The binder covered a surface of adenosylcobinamide kinase from Fibrobacterota where several helices and loops meet, mixing nonpolar side chains with charged ones. It was a minibinder of 63 residues in three helices.

Target sequence: MGNLTLVTGGVRSGKSSWTLKQAGLSSAAHKIFIATAEPFDDEMRVRISDHQTERGAEWETVEAPLELPGAVRALGKDSTAIIDCCTVWLGNIWHRTSGDEQKMMDAVDDLLTALREFKERSGGTLYMVTNEVGWGIVPPEPDTRRYRDVIGKLNQLVASEADEVYMCVAGIAVSIKKSQSGSI

Starting binder sequence: NEKISRLETFGKIFKIFYDQDLEAAREYRRYYKKAKRYHKKGDEKNLKKAYKQAMYYVEEALN

Folding the sequences together gives this model.
């Protein structure tokens, strides 16, 4: 069974750095970094190379600004992987769908299906990085409120599927859901 | 314009999560304004540069 770990936190919480450090401790033969930011064009090819250098030669970067479920499905049986991050991914979905809530939720549902498939088939670990919502100012624009509500629902649904959930506060990860081996 | 539209989408997302006085938020707004100006001028090369700088600061702010 694959392990699914959700890492959440506020802005400047250290969640991405903590996740990379934690996943880097894995002895897995294949380490995959799934980037949800828009891929760079030819002018920015040097930055892609620099990202691989910064993470070390052991990490392969996969760009999935929209096709995140497909990137999850493509993970090898015993891979350690990081998705960084759900916030940007759903922003890309919002932009592509012009904020159509049903289409955004369809994308979220497809991702959840891929995560369940990963857990059933994999022996590896998938880390997902996201941002915590609900502690900030409610945005005045209706479409922005819809995005906020959808990312909040995505975070709850992923946390429900996750074996472990961490919240990063001031660079420290606090376990808020622990793995339950043997269902006790 | 696709780039301007995407920046407007992420500018809204940014408001959900950020302290408006973050340096990254200020830099995002600066490059967003530059991207809009270059778009009006038809200067595609500098529009692409400003767009990529703005998106970099979206990631910095969300981290």
């Amino acid at each position: 069974m694959g392990n699914l770990t959700l890492v959440t936190g506020g802005v400047r919480s250290g969640k991405s750095s903590w996740t990379l450090k934690q996943a880097g401790l894995s002895s897995a033969a294949h380490k995959i970094f799934i980037a949800t930011a828009e891929p760079f064009d030819d002018e920015m090819r040097v930055r892609i190379s620099d990202h691989q250098t910064e993470r070390g030669a052991e990490w392969e970067t996969v760009e999935a600004p929209l096709e995140l479920p497909g990137a999850v499905r493509a993970l090898g049986k015993d891979s350690t992987a990081i998705i960084d991050c759900c916030t940007v991914w759903l922003g890309n979905i919002w932009h592509r769908t012009s904020g159509d809530e049903q289409k955004m939720m369809d994308a979220v549902d497809d991702l959840l299906t891929a995560l369940r498939e990963f857990k059933e088939r994999s022996g590896g670990t998938l880390y997902m990085v996201t941002n915590e919502v609900g502690w900030g100012i409610v945005p005045p624009e209706p479409d922005t409120r819809r995005y906020r509500d959808v990312i909040g629902k995505l975070n709850q649904l992923v946390a429900s599927e996750a074996d472990e959930v961490y919240m990063c506060v001031a660079g420290i990860a606090v376990s808020i859901k622990k793995s339950q081996s043997g269902s006790i | 314009n696709e780039k301007i539209s995407r920046l407007e989408t992420f500018g809204k997302i940014f408001k959900i999560f950020y302290d408006q006085d973050l340096e990254a938020a200020r830099e995002y707004r600066r490059y967003y304004k530059k991207a809009k100006r270059y778009h009006k001028k038809g200067d595609e090369k500098n529009l692409k540069k400003a767009y990529k700088q703005a998106m970099y600061y979206v990631e910095e702010a969300l981290n």

The structures and binding effects described here, however plausible, were computed rather than measured. Each design was made from, and compared with, the best binder so far, called the incumbent. All substitutions were in the binder.

The first design carried N63->I, and the predicted verdict was a gain. At the binder's C-terminus, asparagine had only grazed target R12, K15 and S16, whereas isoleucine formed a backbone hydrogen bond with S16. An isoleucine side chain cannot hydrogen-bond, so it may have helped by positioning the chain end. The substitution was kept.

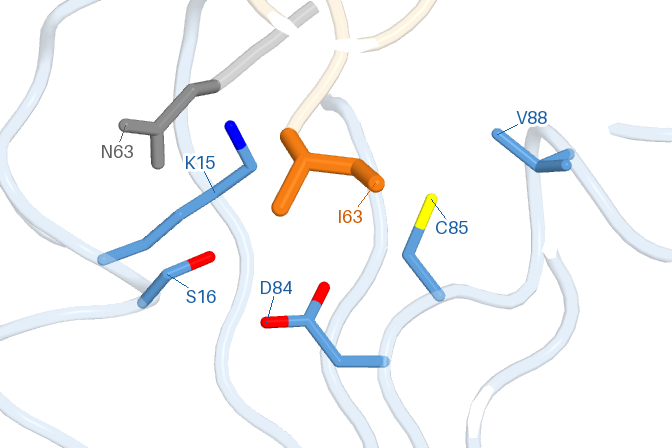
N63->I, with the old side chain in gray, the new one in orange, and target K15, S16, D84, C85 and V88 in blue. In every panel, a dashed line is a polar contact in that particular model; the text goes by what most predictions agree on, which may be fewer bonds.

Against the incumbent, the Y51->R variant lost heavily on predicted affinity. This helix 3 tyrosine had no steady contact in the incumbent, although it had hydrogen-bonded to target E38 in the starting model. Arginine lay against target F40 and formed a salt bridge with D41. These added contacts did not explain the loss.

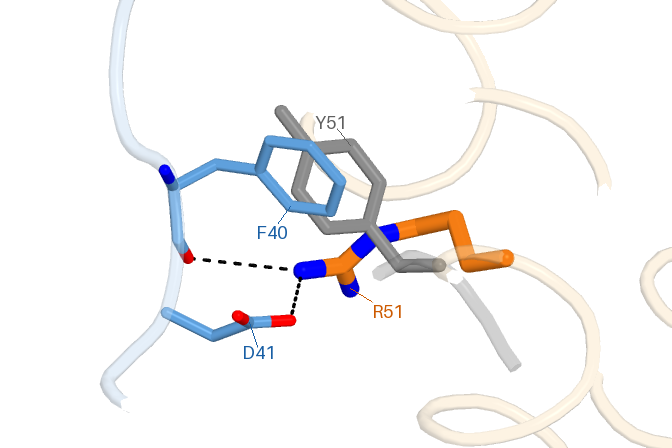
Y51->R beside target F40 and D41.

The binder with E2->T + K3->R + R6->Q + F10->N was a far weaker predicted hit than the incumbent. In helix 1, E2 had hydrogen-bonded to target H95, R6 had engaged target E38, N92 and H95, and F10 had covered target V88, G91 and N92; K3 had no steady partner. The variant could not be placed reliably on the target, and no single substitution could be blamed.

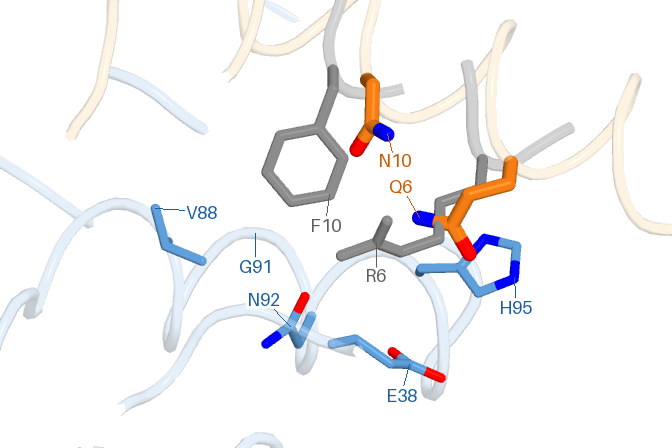
R6->Q + F10->N near target E38, V88, G91, N92 and H95.

For F17->N + Y51->V, the computed verdict was a large loss. F17 in helix 1 had rested against target T87, N131 and V133, while the smaller, polar asparagine met V11 instead. Valine at binder position 51 touched target F40. Removing the phenyl ring was a plausible cost, but the two effects could not be separated.

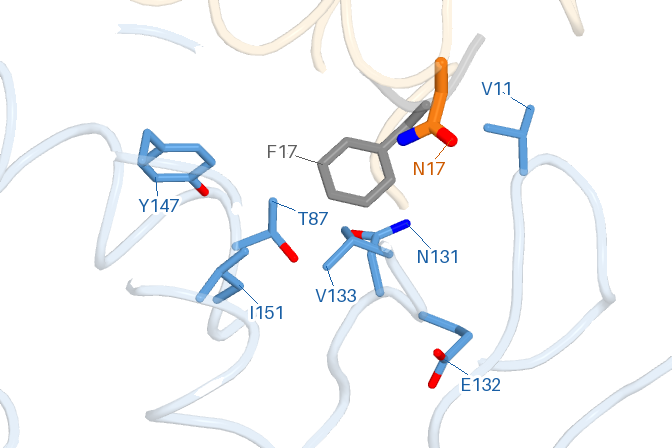
F17->N among target V11, T87, N131 and V133.

The I13->V + A61->Y variant lost to the incumbent on predicted affinity. Shortening I13 in helix 1 preserved contact with target W94 and Y147 but gave up G91. In helix 3, A61 had scarcely reached target V11, and tyrosine leaned on R12 instead. Either looser packing or added bulk could have been responsible.

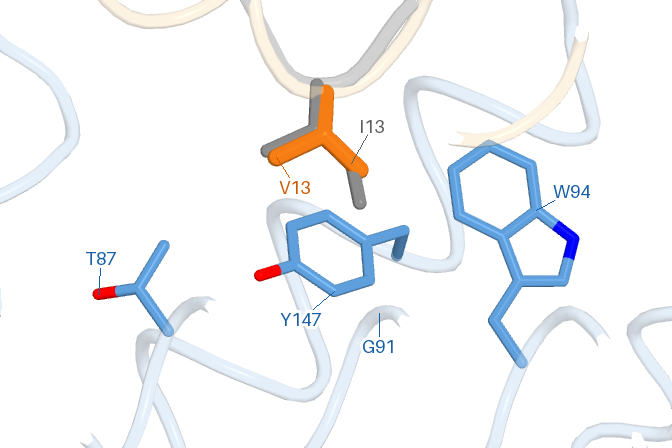
I13->V near target T87, G91, W94 and Y147.

With E2->D + Q53->E, the binder was a stronger predicted hit. Aspartate retained the hydrogen bond to target H95. In helix 3, where Q53 had lacked a steady partner, glutamate formed a salt bridge with target R47. The new charge pair offered the likelier explanation, though it was not tested alone. Both substitutions joined I63 in the incumbent.

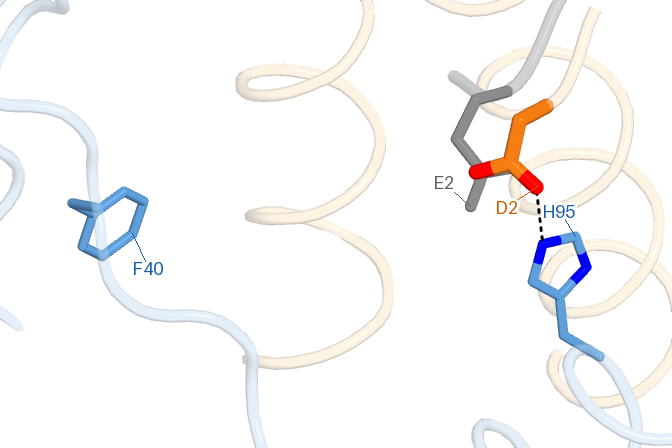
E2->D with target F40 and H95.

The predicted verdict on K12->D + I16->A was a large loss. K12 in helix 1 had lain along target W94 and T144 and paired with D143; aspartate put like charges together, despite making a backbone hydrogen bond with T144. Binder I16 had spanned target T144, Y147 and R148, of which alanine reached only R148. Repulsion and lost packing probably both contributed.

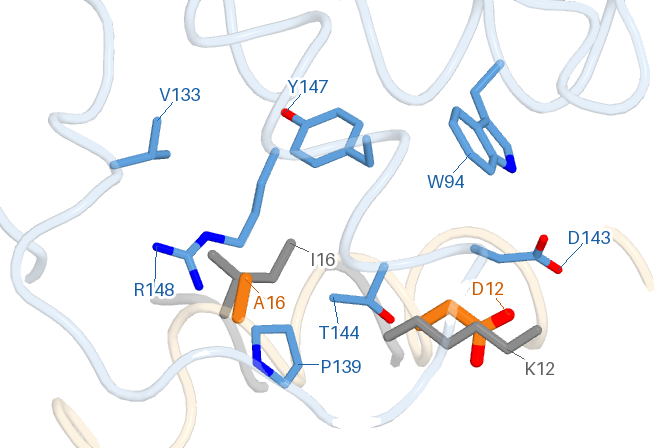
K12->D + I16->A facing target W94, D143, T144, Y147 and R148.

Against the incumbent, K15->L lost on modelled affinity. Neither side chain at this helix 1 position held a steady target contact, and binder D21 gained a salt bridge with target R12. The contacts left the result unexplained.

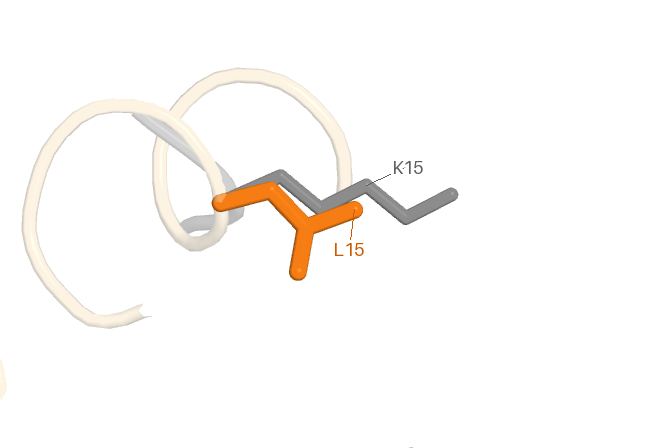
K15->L, with no target residue close enough to be drawn.

The binder with Y56->D was a weaker predicted hit. The helix 3 tyrosine had rested on target F40 and R47, whereas aspartate made no lasting contact. The binder shifted, gaining some contacts but losing others, including the links from its Y51 to target E38 and from its E53 to target R47. A short carboxylate apparently could not replace the ring's broad packing surface.

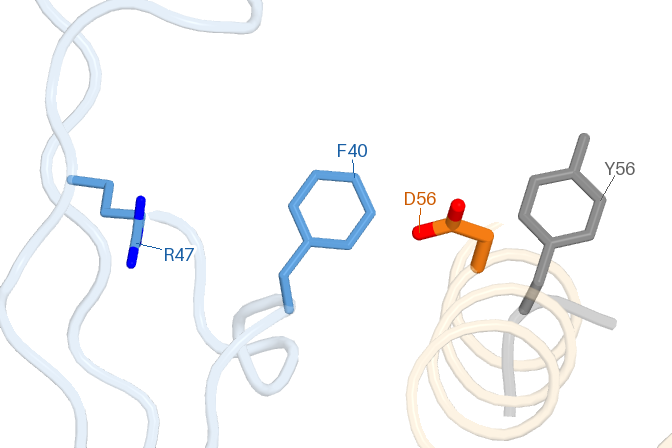
Y56->D beside target F40 and R47.

For I13->F, the computed verdict was a large loss. Phenylalanine touched target W94 and Y147 just as isoleucine had, but binder K12 came off W94, and binder Y18 and Y56 came off target R12 and R47, respectively. Despite new polar contacts elsewhere, this suggested that the ring was too bulky to fit without disturbing the interface.

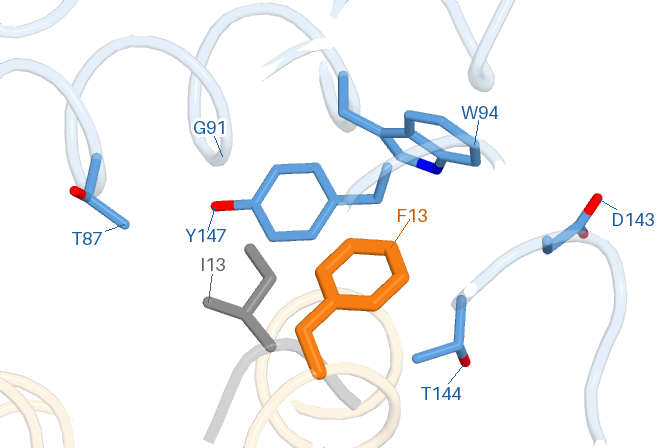
I13->F among target G91, W94, T144 and Y147.

The F17->L variant fell far behind the incumbent on predicted affinity. Leucine kept contact with target N131 and reached V11, but gave up T87 and V133. Because this substitution stood alone, it suggested that hydrophobicity was insufficient here and that the ring's size and flat shape mattered.

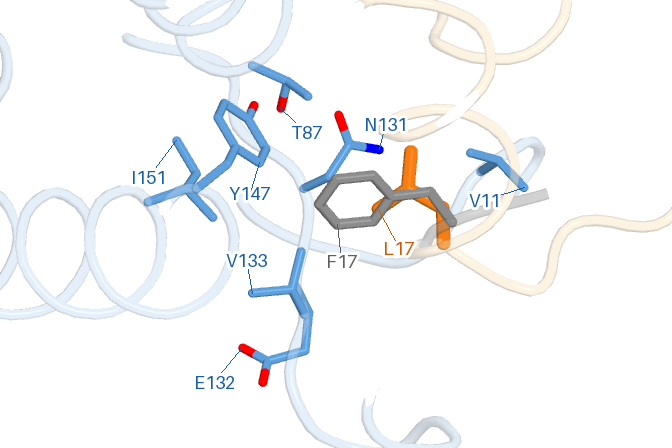
F17->L among target V11, T87, N131 and V133.

With Y56->E, the binder was a weaker predicted hit. Glutamate lost the packing against target F40 and R47, and the salt bridge between binder E53 and R47 disappeared again. Both acids had now fallen short beside an arginine, implying that aromatic packing was worth more here than an opposite charge.

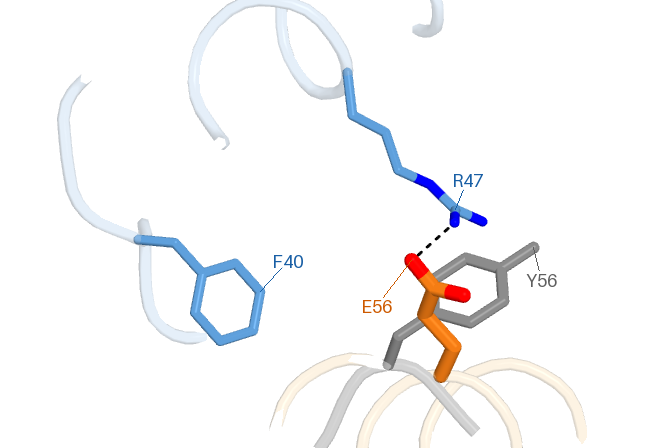
Y56->E beside target F40 and R47.

The predicted verdict on D2->R + F10->M was a large loss. Arginine merely brushed target H95, where aspartate had made a hydrogen bond. Methionine kept contact with target G91 but not V88 or N92. Glycine leaves a shallow space on a helix that a ring may cover better than a flexible chain, although either substitution could have caused the loss.

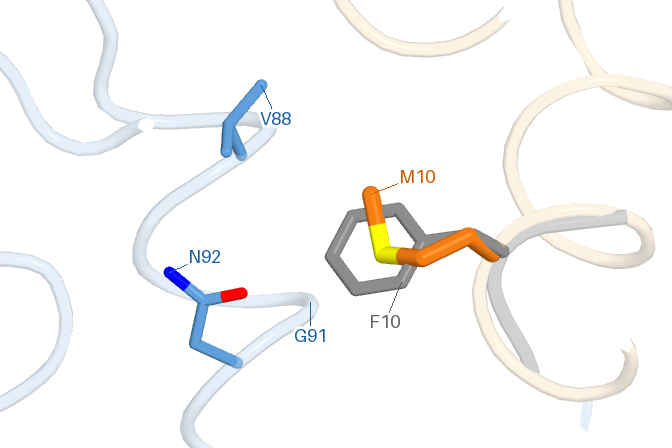
F10->M facing target V88, G91 and N92.

Against the incumbent, R6->E lost on computed affinity. Arginine had formed a salt bridge with target E38 and a hydrogen bond with N92. Glutamate still touched target H95 but set a negative charge near E38, which also lost its hydrogen bond to binder Y51. The position appeared to favor a positive charge.

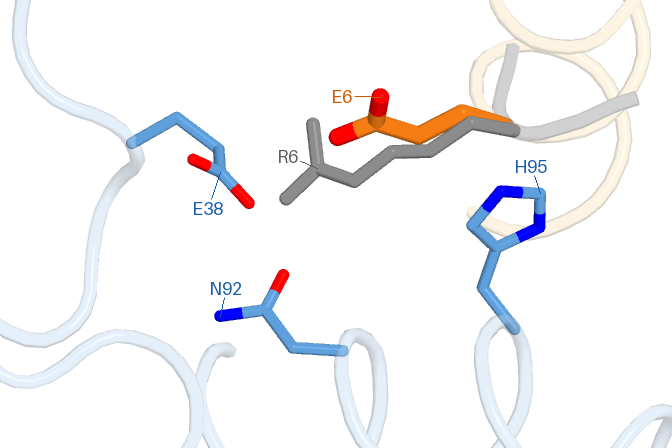
R6->E near target E38, N92 and H95.

The binder with T9->V + A25->Y + E59->M + A61->V was a stronger predicted hit. In helix 1, V9 touched target H95 as well as W94, which threonine had already reached. In helix 3, M59 extended glutamate's contact with target A37 to F40 and V88, and V61 settled against target V11, which alanine had only grazed. Position 25 in helix 2 had no steady contact before or after. Fuller nonpolar packing probably helped, though no substitution was isolated and new polar contacts also appeared elsewhere. All four were carried forward.

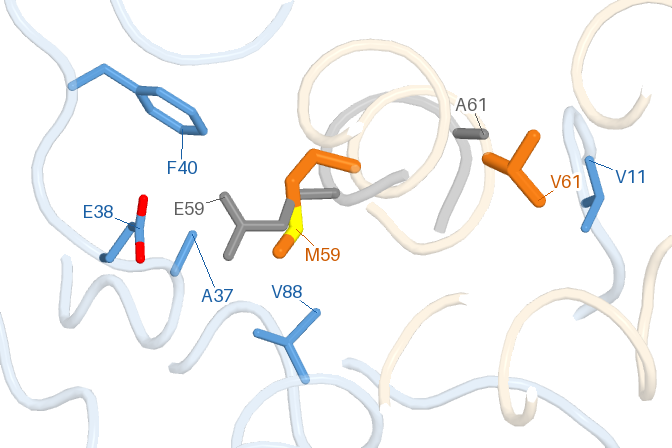
E59->M + A61->V with target V11, A37, E38, F40 and V88.

For F10->L + K52->E + E53->R + L62->A, the computed verdict was a large loss. Leucine held none of the contacts of binder F10. The charge reversals at positions 52 and 53 replaced salt bridges to target D41 and R47, respectively, with like-charge pairs. Near the end of helix 3, alanine surrendered leucine's packing against target T87 and V88. Each change was plausibly harmful, but their shares remained unknown.

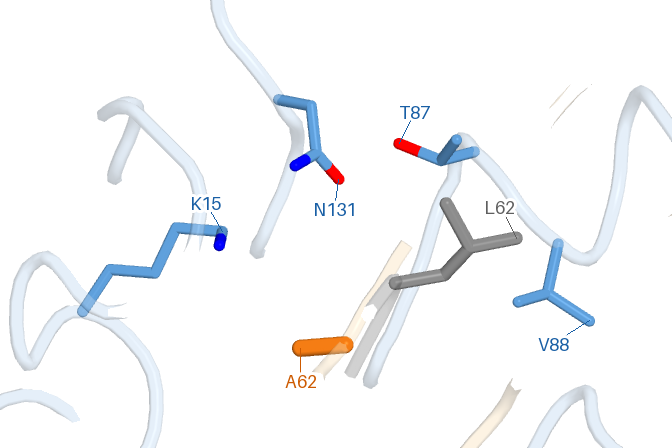
L62->A near target K15, T87, V88 and N131.

The best design overall carried E2->D + T9->V + A25->Y + Q53->E + E59->M + A61->V + N63->I. It was predicted to bind far better than the starting binder, with a confidently modelled interface.

Final binder sequence: NDKISRLEVFGKIFKIFYDQDLEAYREYRRYYKKAKRYHKKGDEKNLKKAYKEAMYYVMEVLI

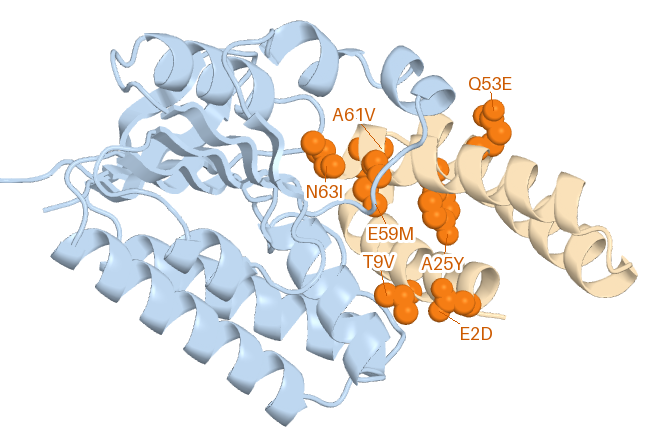
The final complex, with the target in pale blue, the binder in pale orange, and side chains that differ from the start as orange spheres.

The predictions favored a binder that met this target with helices 1 and 3. On helix 1, they preferred phenylalanine at position 10 over target V88, G91 and N92, and again at 17 beside target N131 and V133. Isoleucine suited position 13 against target W94 and Y147, with binder I16 packing nearby. On helix 3, they favored tyrosines at 51 and 56 and, on evidence from combined substitutions, nonpolar M59, V61 and L62. Isoleucine was preferred to asparagine at the C-terminus.

Around this packing, the favored charges complemented the target's: binder R6, K12 and K52 faced target E38, D143 and D41, and binder E53 faced target R47. Of these, only R6 was tested alone. The predictions argued against reversing those charges, replacing the interface rings, or enlarging position 13, and they showed that added contacts did not by themselves guarantee a better design.